The starting design is a 116-residue nanobody against a DUF4845 domain-containing protein from Nevskia. It sits along the target's strands and reaches a neighbouring helix and loops. Structures and binding effects here are all predictions from modelled interfaces, not measurements.

Target sequence: MNLRKAQLGLTLWSGLYLFGSLGFFALCAIKIGPLYLNEFQINRAVRDVAAQSSVVGSEVDVTAVRSSLQRRWDIDYLRQLEPRDIKVIRTTGGLFLSYDYDAEVSLFANIIVVARFKADIPLRAVPGG

Starting nanobody: QVQLVESGGGLVRTGGSLRLSCAASGSFIGRGRRKWYRQAPGLQREWIATIYLSGRTSYASSVEGRFTGSRENEETVYLYLNNLEPEDTAVYYCEVYDHVTGTEYWGQGTQVTVSS

Co-folded model of the target and the binder:
């Protein structure tokens, strides 16, 4: 009823294609996946620093923010983005911690994959005048 | 192993301009982002610019609008210093992150002096 669905010739080519596809997908996941995991950790770290930072009116202690970011990077061993590259920017909507970076990884041979990550994370406002 | 050589520093008057270059050599080198730092005497090293492999750039607020980075190729990047002020006097360093080894490499630095 369903015994001879595949022929040797088709099975050979299908096997080659399947192995090639799985190998490529696995390579991509192993090489590219960590970039996204690292970005997730960076985003969390920046959000945590933003949440614990005090903004009085439109002022913030940039030195304290920088120190907190550096401590998070040292503890979590974050890569690709340096804490010094994170900016405190003033917008009409308040103060933000802003980053915009390219994450890079070597896929194989001379092929490099670049993923761009950016975010603007609002600093927690404390009413003070 | 990666070697970085900075060049183009010198003495310039206030309001002048310089072009710094950073050339990388080595095995699979120059394939990552390039950063520029500076260190004035008695101060901590300050990040000033990042030039990504794509050619996209990011700058510290203190130099944005005055300094421009560009990438000639995978090995060589430039930093154009415009409208220099005496407070820009420092040793300028180039750094590359080798994403294959996870290692940061630094150059020896090039002196930039801005006179009044």
């Amino acid at each position: 009823m369903n015994l001879r669905k595949a022929q040797l010739g088709l099975t050979l080519w299908s096997g080659l294609y399947l192995f090639g596809s799985l190998g490529f997908f696995a390579l991509c996941a192993i090489k590219i996946g960590p970039l996204y995991l690292n970005e997730f950790q960076i985003n969390r770290a920046v959000r945590d620093v933003a949440a614990q930072s005090s903004v009085v009116g439109s002022e913030v202690d940039v030195t304290a923010v920088r120190s907190s970011l550096q401590r998070r990077w040292d503890i979590d061993y974050l890569r690709q983005l340096e804490p010094r590259d994170i900016k405190v920017i003033r917008t009409t909507g308040g103060l933000f911690l802003s980053y915009d970076y390219d994450a890079e990884v070597s896929l194989f041979a001379n092929i490099i994959v670049v993923a761009r990550f950016k975010a603007d994370i609002p600093l927690r406002a404390v009413p003070g005048g | 192993q990666v070697q970085l050589v900075e060049s183009g520093g010198g003495l310039v008057r206030t309001g002048g301009s310089l072009r710094l270059s950073c050339a990388a050599s080595g095995s699979f080198i120059g394939r990552g982002r390039r950063k520029w730092y500076r260190q004035a005497p008695g101060l901590q090293r300050e990040w000033i610019a990042t030039i990504y492999l794509s050619g996209r750039t990011s700058y510290a607020s203190s130099v944005e609008g005055r300094f421009t980075g560009s990438r000639e190729n995978e090995e060589t990047v430039y930093l154009y210093l415009n409208n220099l002020e005496p407070e820009d006097t420092a040793v300028y360093y180039c750094e590359v992150y080798d994403h294959v080894t996870g290692t940061e490499y630094w150059g020896q630095g090039t002196q930039v002096t801005v006179s009044s």

Numbering is sequential along each chain, not by an antibody scheme. In CDR2, Tyr52 lies against target Tyr101 and Asp102, while Arg56 forms salt bridges with target Asp100 and Asp102. CDR1's Phe28 rests on target Ala109 and Asn110, CDR3's His99 on target Ile112, and framework Trp47 on target Arg84 and Asp85. The best design so far is called the template. Mutated residues are always the binder's, and both chains have a Glu104.

With Arg33 to Lys, Tyr52 to Phe and Arg56 to Tyr, affinity is estimated to be lower than the template's. No reliable pose emerges. Tyrosine cannot replace Arg56's salt bridges, a plausible cost, but the mutations' effects cannot be separated.

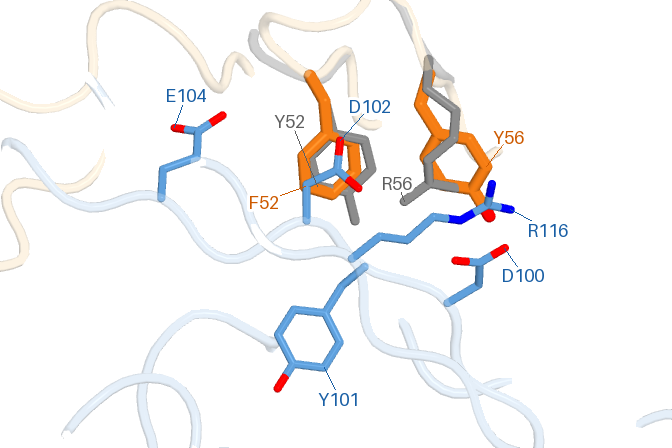
Arg56 to Tyr and Tyr52 to Phe, overlaid on the earlier pose near target Asp100, Tyr101 and Asp102, with old side chains gray, new ones orange and target residues blue. The close-ups each come from a single predicted structure, whose polar contacts are dashed; a bond that most other predictions lack is treated as absent in the text.

The predicted binding outcome for Arg31 to Pro, Leu53 to Val and His99 to Val is a wash. Position 31 stays marginal and Val99 still meets target Ile112. Val53 keeps a backbone hydrogen bond to target Glu104 and now leans on that residue instead of Ile112. The template is unchanged.

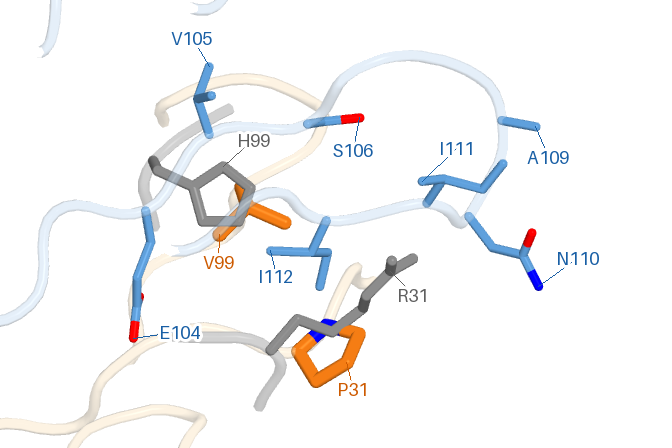
His99 to Val and Arg31 to Pro near target Glu104, Asn110 and Ile112.

The Ser58 to Asp variant is expected to bind more weakly than the template. This CDR2 serine only grazes target Lys87, and the variant has no dependable pose. Aspartate might suit a lysine, but target Asp85 and Asp100 could repel it.

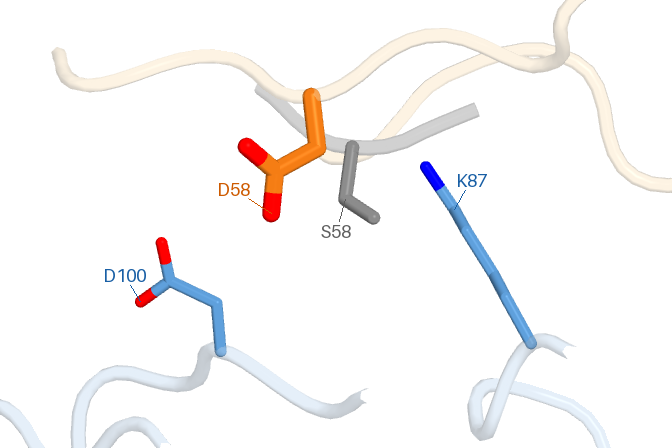
Ser58 to Asp near target Lys87 and Asp100.

For Arg56 to Lys, estimated affinity is below the template's. Lysine keeps the salt bridges to target Asp100 and Asp102 and the hydrogen bond to Asp100's backbone. It loses the packing on target Arg116, along with that like-charge encounter. Charge alone seems insufficient, and arginine's broad, flat tip may fit better.

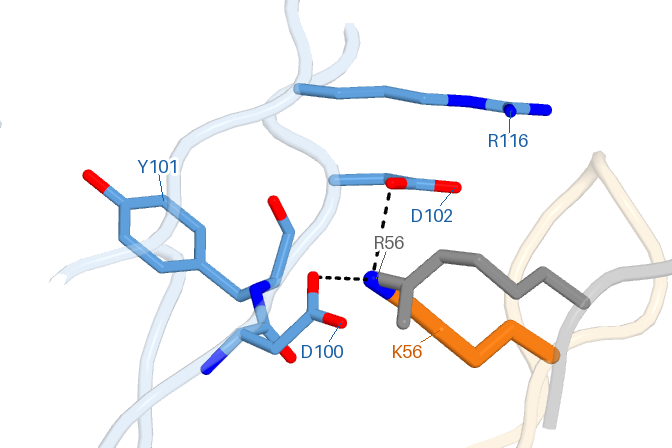
Arg56 to Lys near target Asp100, Asp102 and Arg116.

Tyr52 to Asn is predicted to bring a large loss of binding. The model cannot place this variant with confidence. A small amide probably cannot cover target Tyr101 and Asp102 as the ring does.

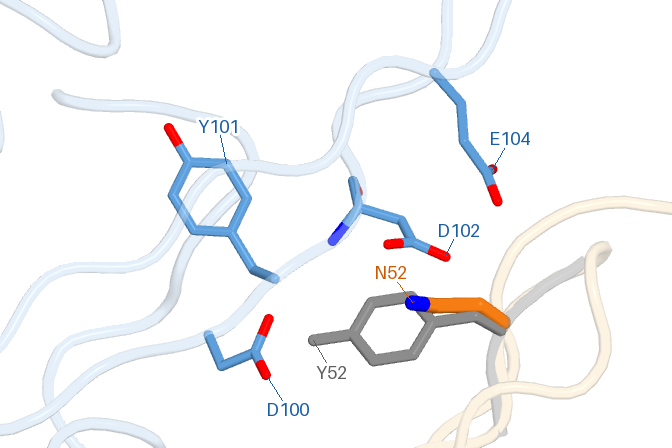
Tyr52 to Asn, overlaid on the earlier pose near target Tyr101 and Asp102.

Combining Arg33 to Phe, Tyr52 to Trp and Leu53 to Val is expected to weaken binding. The pose is uncertain. Positions 33 and 53 both flank target Glu104 in the template, and tryptophan may crowd target Tyr101, but no single cause can be assigned.

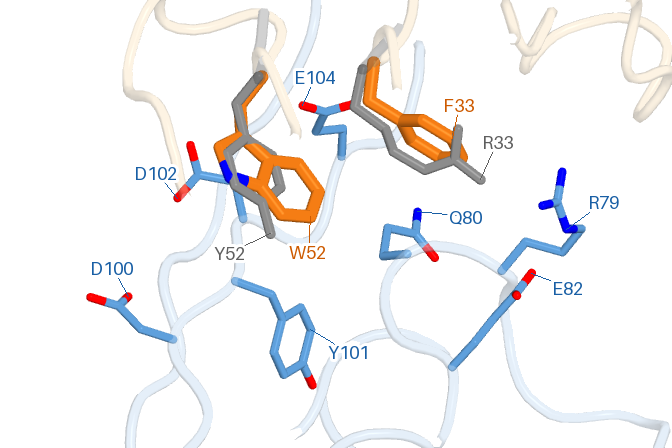
Tyr52 to Trp and Arg33 to Phe near target Tyr101, Asp102 and Glu104.

The Tyr52 to His variant's affinity is estimated to be far lower than the template's, with no trustworthy pose. Histidine is aromatic but smaller and more polar, which suggests that not just any ring will serve against target Tyr101.

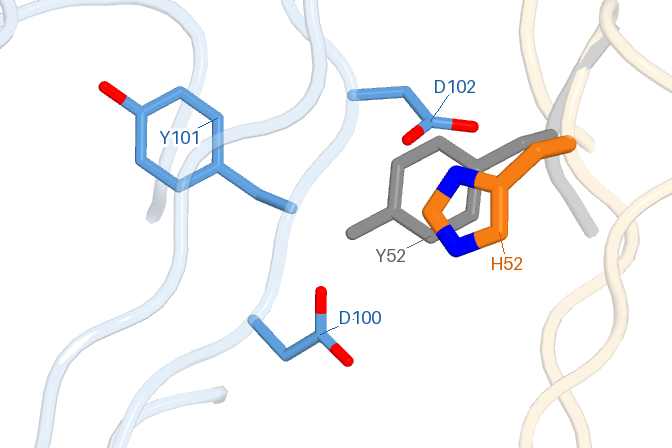
Tyr52 to His near target Asp100, Tyr101 and Asp102.

For Gly32 to Asp, Tyr59 to Ile and Tyr97 to Asp, the computed outcome is a heavy loss. In the template, Gly32 brushes target Glu104, Tyr59's backbone bonds to target Lys87, and Tyr97 skims target Arg79. Asp32 could be repelled by the glutamate, though without a settled pose this is conjecture.

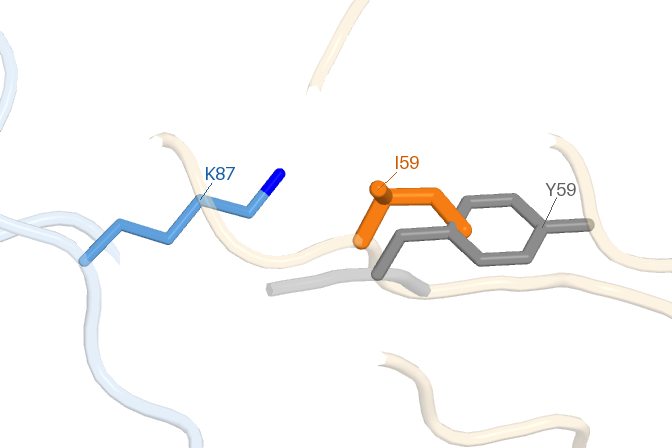
Tyr59 to Ile near target Lys87.

The Phe28 to Thr variant is predicted to bind more strongly than the template. Threonine gives up the packing on target Ala109 and Asn110 and finds no lasting partner, while binder Glu104 gains a salt bridge to target Arg79. Removing the bulky ring may let the nanobody settle differently. This variant becomes the template.

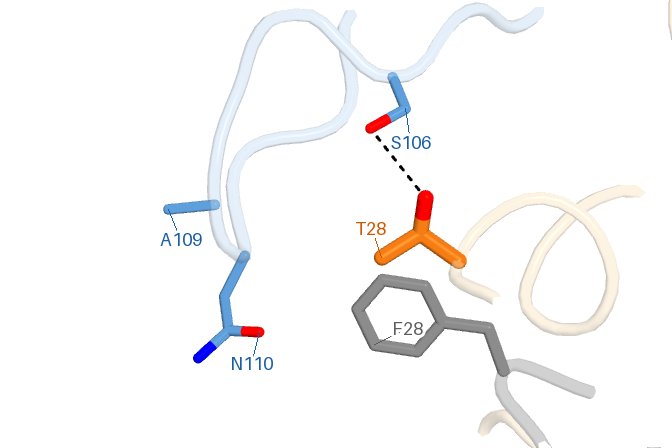
Phe28 to Thr near target Ser106, Ala109 and Asn110.

With Ser58 to Tyr, Tyr97 to Arg and His99 to Tyr, estimated affinity falls far below the template's, and the pose is unresolved. Ser58 now hydrogen-bonds to target Asp85 in the template, and Tyr97 rests on target Arg79. Added bulk at 58 or 99, or like-charge repulsion at 97, could be responsible.

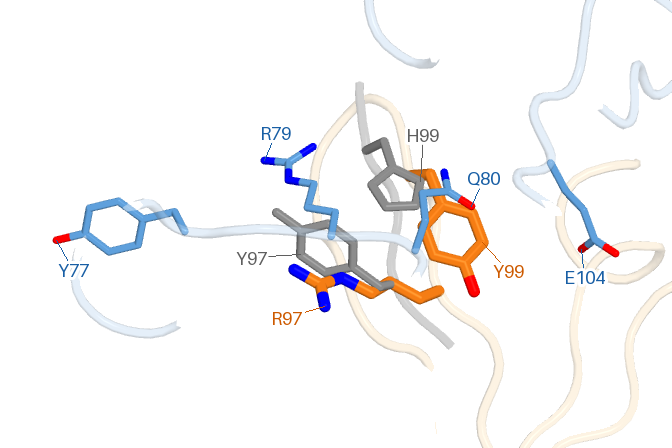
His99 to Tyr and Tyr97 to Arg near target Arg79, Gln80 and Glu104.

The predicted outcome for binder Glu104 to Tyr, in CDR3, is a gain. The salt bridge to target Arg79 gives way to a glancing contact. Elsewhere, Ile29 settles on target Asn110, and target Glu104 acquires a salt bridge from Arg33 and packing from Leu53. The benefit seems indirect, perhaps from removing an acid that lay near target Glu82 in the starting design. Tyr104 joins the template.

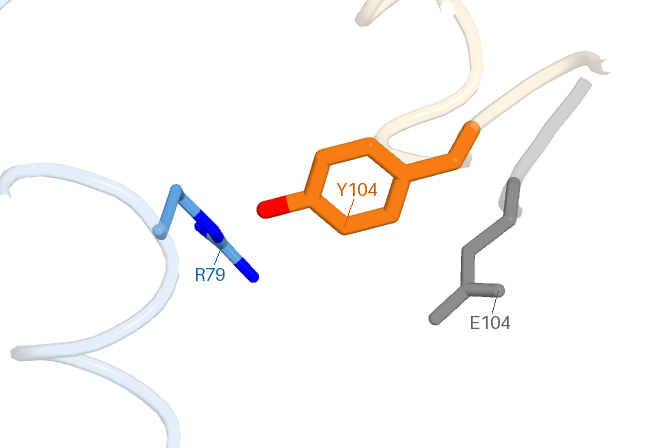
Binder Glu104 to Tyr near target Arg79, with the old binder overlaid on the new pose.

The Arg56 to Ala variant is expected to bind far more weakly than the template. It has no credible pose. A methyl group offers neither the reach nor the charge to engage target Asp100 and Asp102, which likely explains the drop.

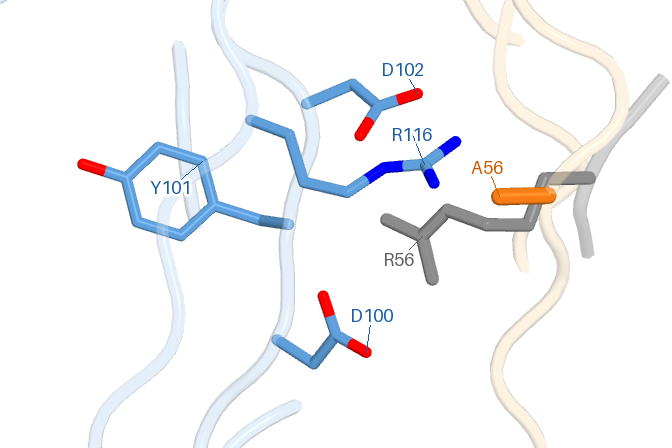
Arg56 to Ala near target Asp100, Asp102 and Arg116.

For Tyr97 to Ala, affinity is estimated to be lower than the template's. The hydrogen bond and packing with target Arg79 disappear. Arg33 trades its salt bridge with target Glu104 for a bond to target Gln80's backbone, and Leu53 no longer packs on that glutamate. The CDR3 ring may help hold neighbouring side chains in position.

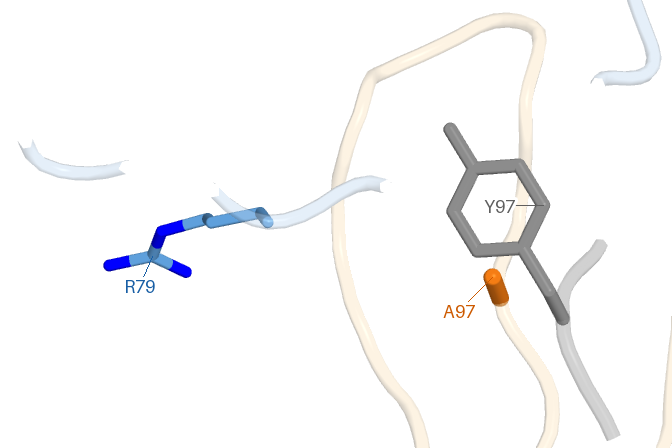
Tyr97 to Ala near target Arg79.

Arg31 to Leu, Ser54 to Thr and Tyr97 to Phe together give a predicted gain in binding. Leu31, like the arginine, only skims target Ile112. Thr54 turns a faint contact with target Asp102 into a hydrogen bond. Phe97 keeps a ring but has no persistent target contact, so the bond to Arg79 appears dispensable. No mutation can be credited alone, and all three enter the template.

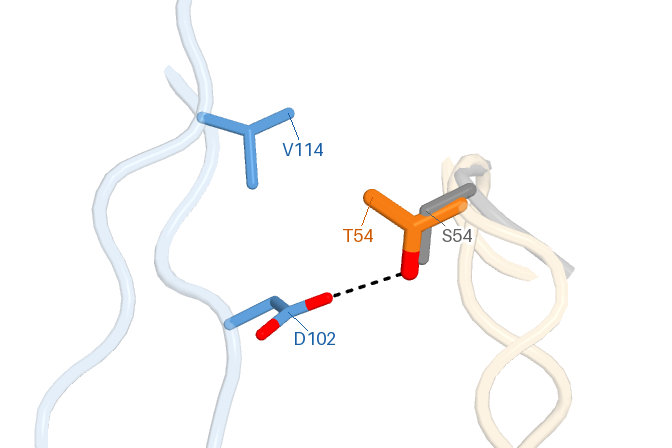
Ser54 to Thr near target Asp102 and Val114.

The Arg33 to Tyr variant is predicted to show much weaker binding than the template. Tyrosine keeps the backbone hydrogen bond and packing with target Glu104, but loses the salt bridge to it and the hydrogen bond to target Gln80. Those side-chain interactions are probably what make arginine valuable here.

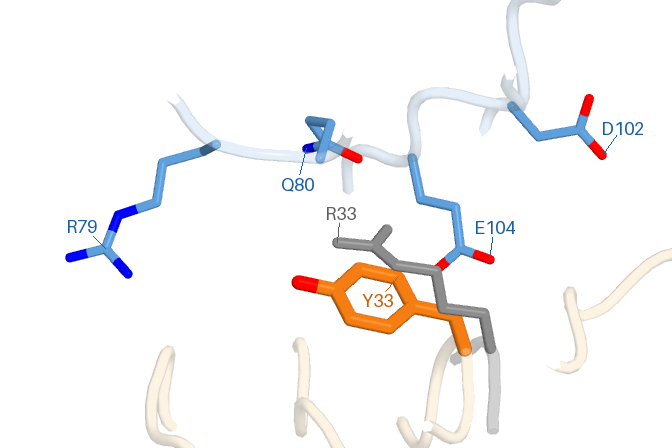
Arg33 to Tyr near target Gln80 and Glu104.

With Tyr52 to Val, estimated affinity is far below the template's. Valine still touches target Asp102 but no longer reaches Tyr101. As with asparagine and histidine, the shorter side chain seems to leave too much surface uncovered.

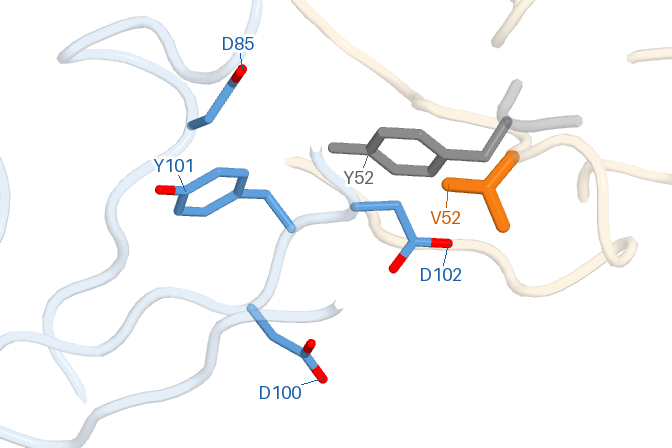
Tyr52 to Val near target Tyr101 and Asp102.

The computed binding outcome for His99 to Lys is a large loss. In this template, histidine hydrogen-bonds to target Glu104 and nestles against Glu104, Val105, Ser106 and Ile112. Lysine retains only the packing on Glu104 and Ile112. Binder Lys35 switches its salt bridge from target Glu82 to Asp85, and Tyr37 and Trp47 lose hold of Glu82. New hydrogen bonds from Leu53 and Tyr104 apparently do not compensate. Since valine was tolerated in an earlier combination, the site may prefer a compact, uncharged residue.

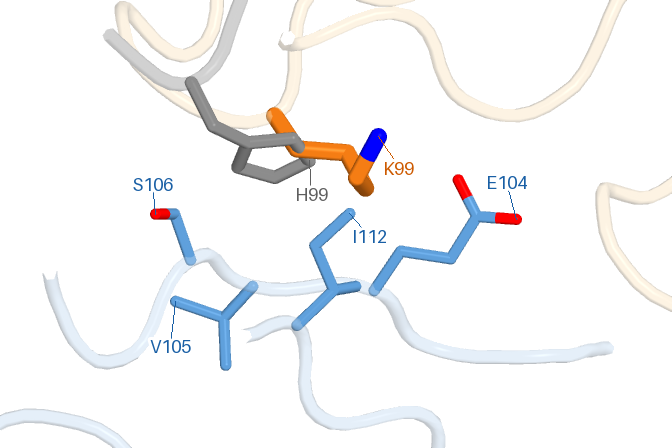
His99 to Lys near target Glu104, Val105, Ser106 and Ile112.

The best design overall carries Phe28 to Thr, Arg31 to Leu, Ser54 to Thr, Tyr97 to Phe and Glu104 to Tyr. It is predicted to bind far better than the starting design, with moderate confidence in the modelled interface.

Final nanobody: QVQLVESGGGLVRTGGSLRLSCAASGSTIGLGRRKWYRQAPGLQREWIATIYLTGRTSYASSVEGRFTGSRENEETVYLYLNNLEPEDTAVYYCEVFDHVTGTYYWGQGTQVTVSS

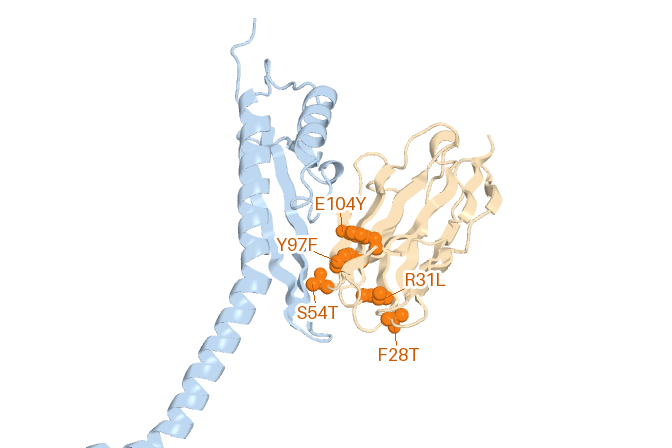
The whole final complex, with the target pale blue, the binder pale orange and side chains that differ from the start as orange spheres.

The predictions favor a binder that meets the target's acidic strand residues with arginines: Arg56 at Asp100 and Asp102, and Arg33 at Glu104. They favor tyrosine at 52 over target Tyr101, a compact residue such as histidine at 99 beside target Ile112, and small hydroxyl side chains at 54 and 58 facing target Asp102 and Asp85. Binder Lys35, Tyr37 and Trp47 gather around target Glu82, though none is tested by mutation. At the margins, the models prefer threonine to phenylalanine at 28, tyrosine to glutamate at binder position 104, and an aromatic ring at 97. They argue against shrinking Tyr52, replacing either key arginine, or placing aspartate at 58 or lysine at 99.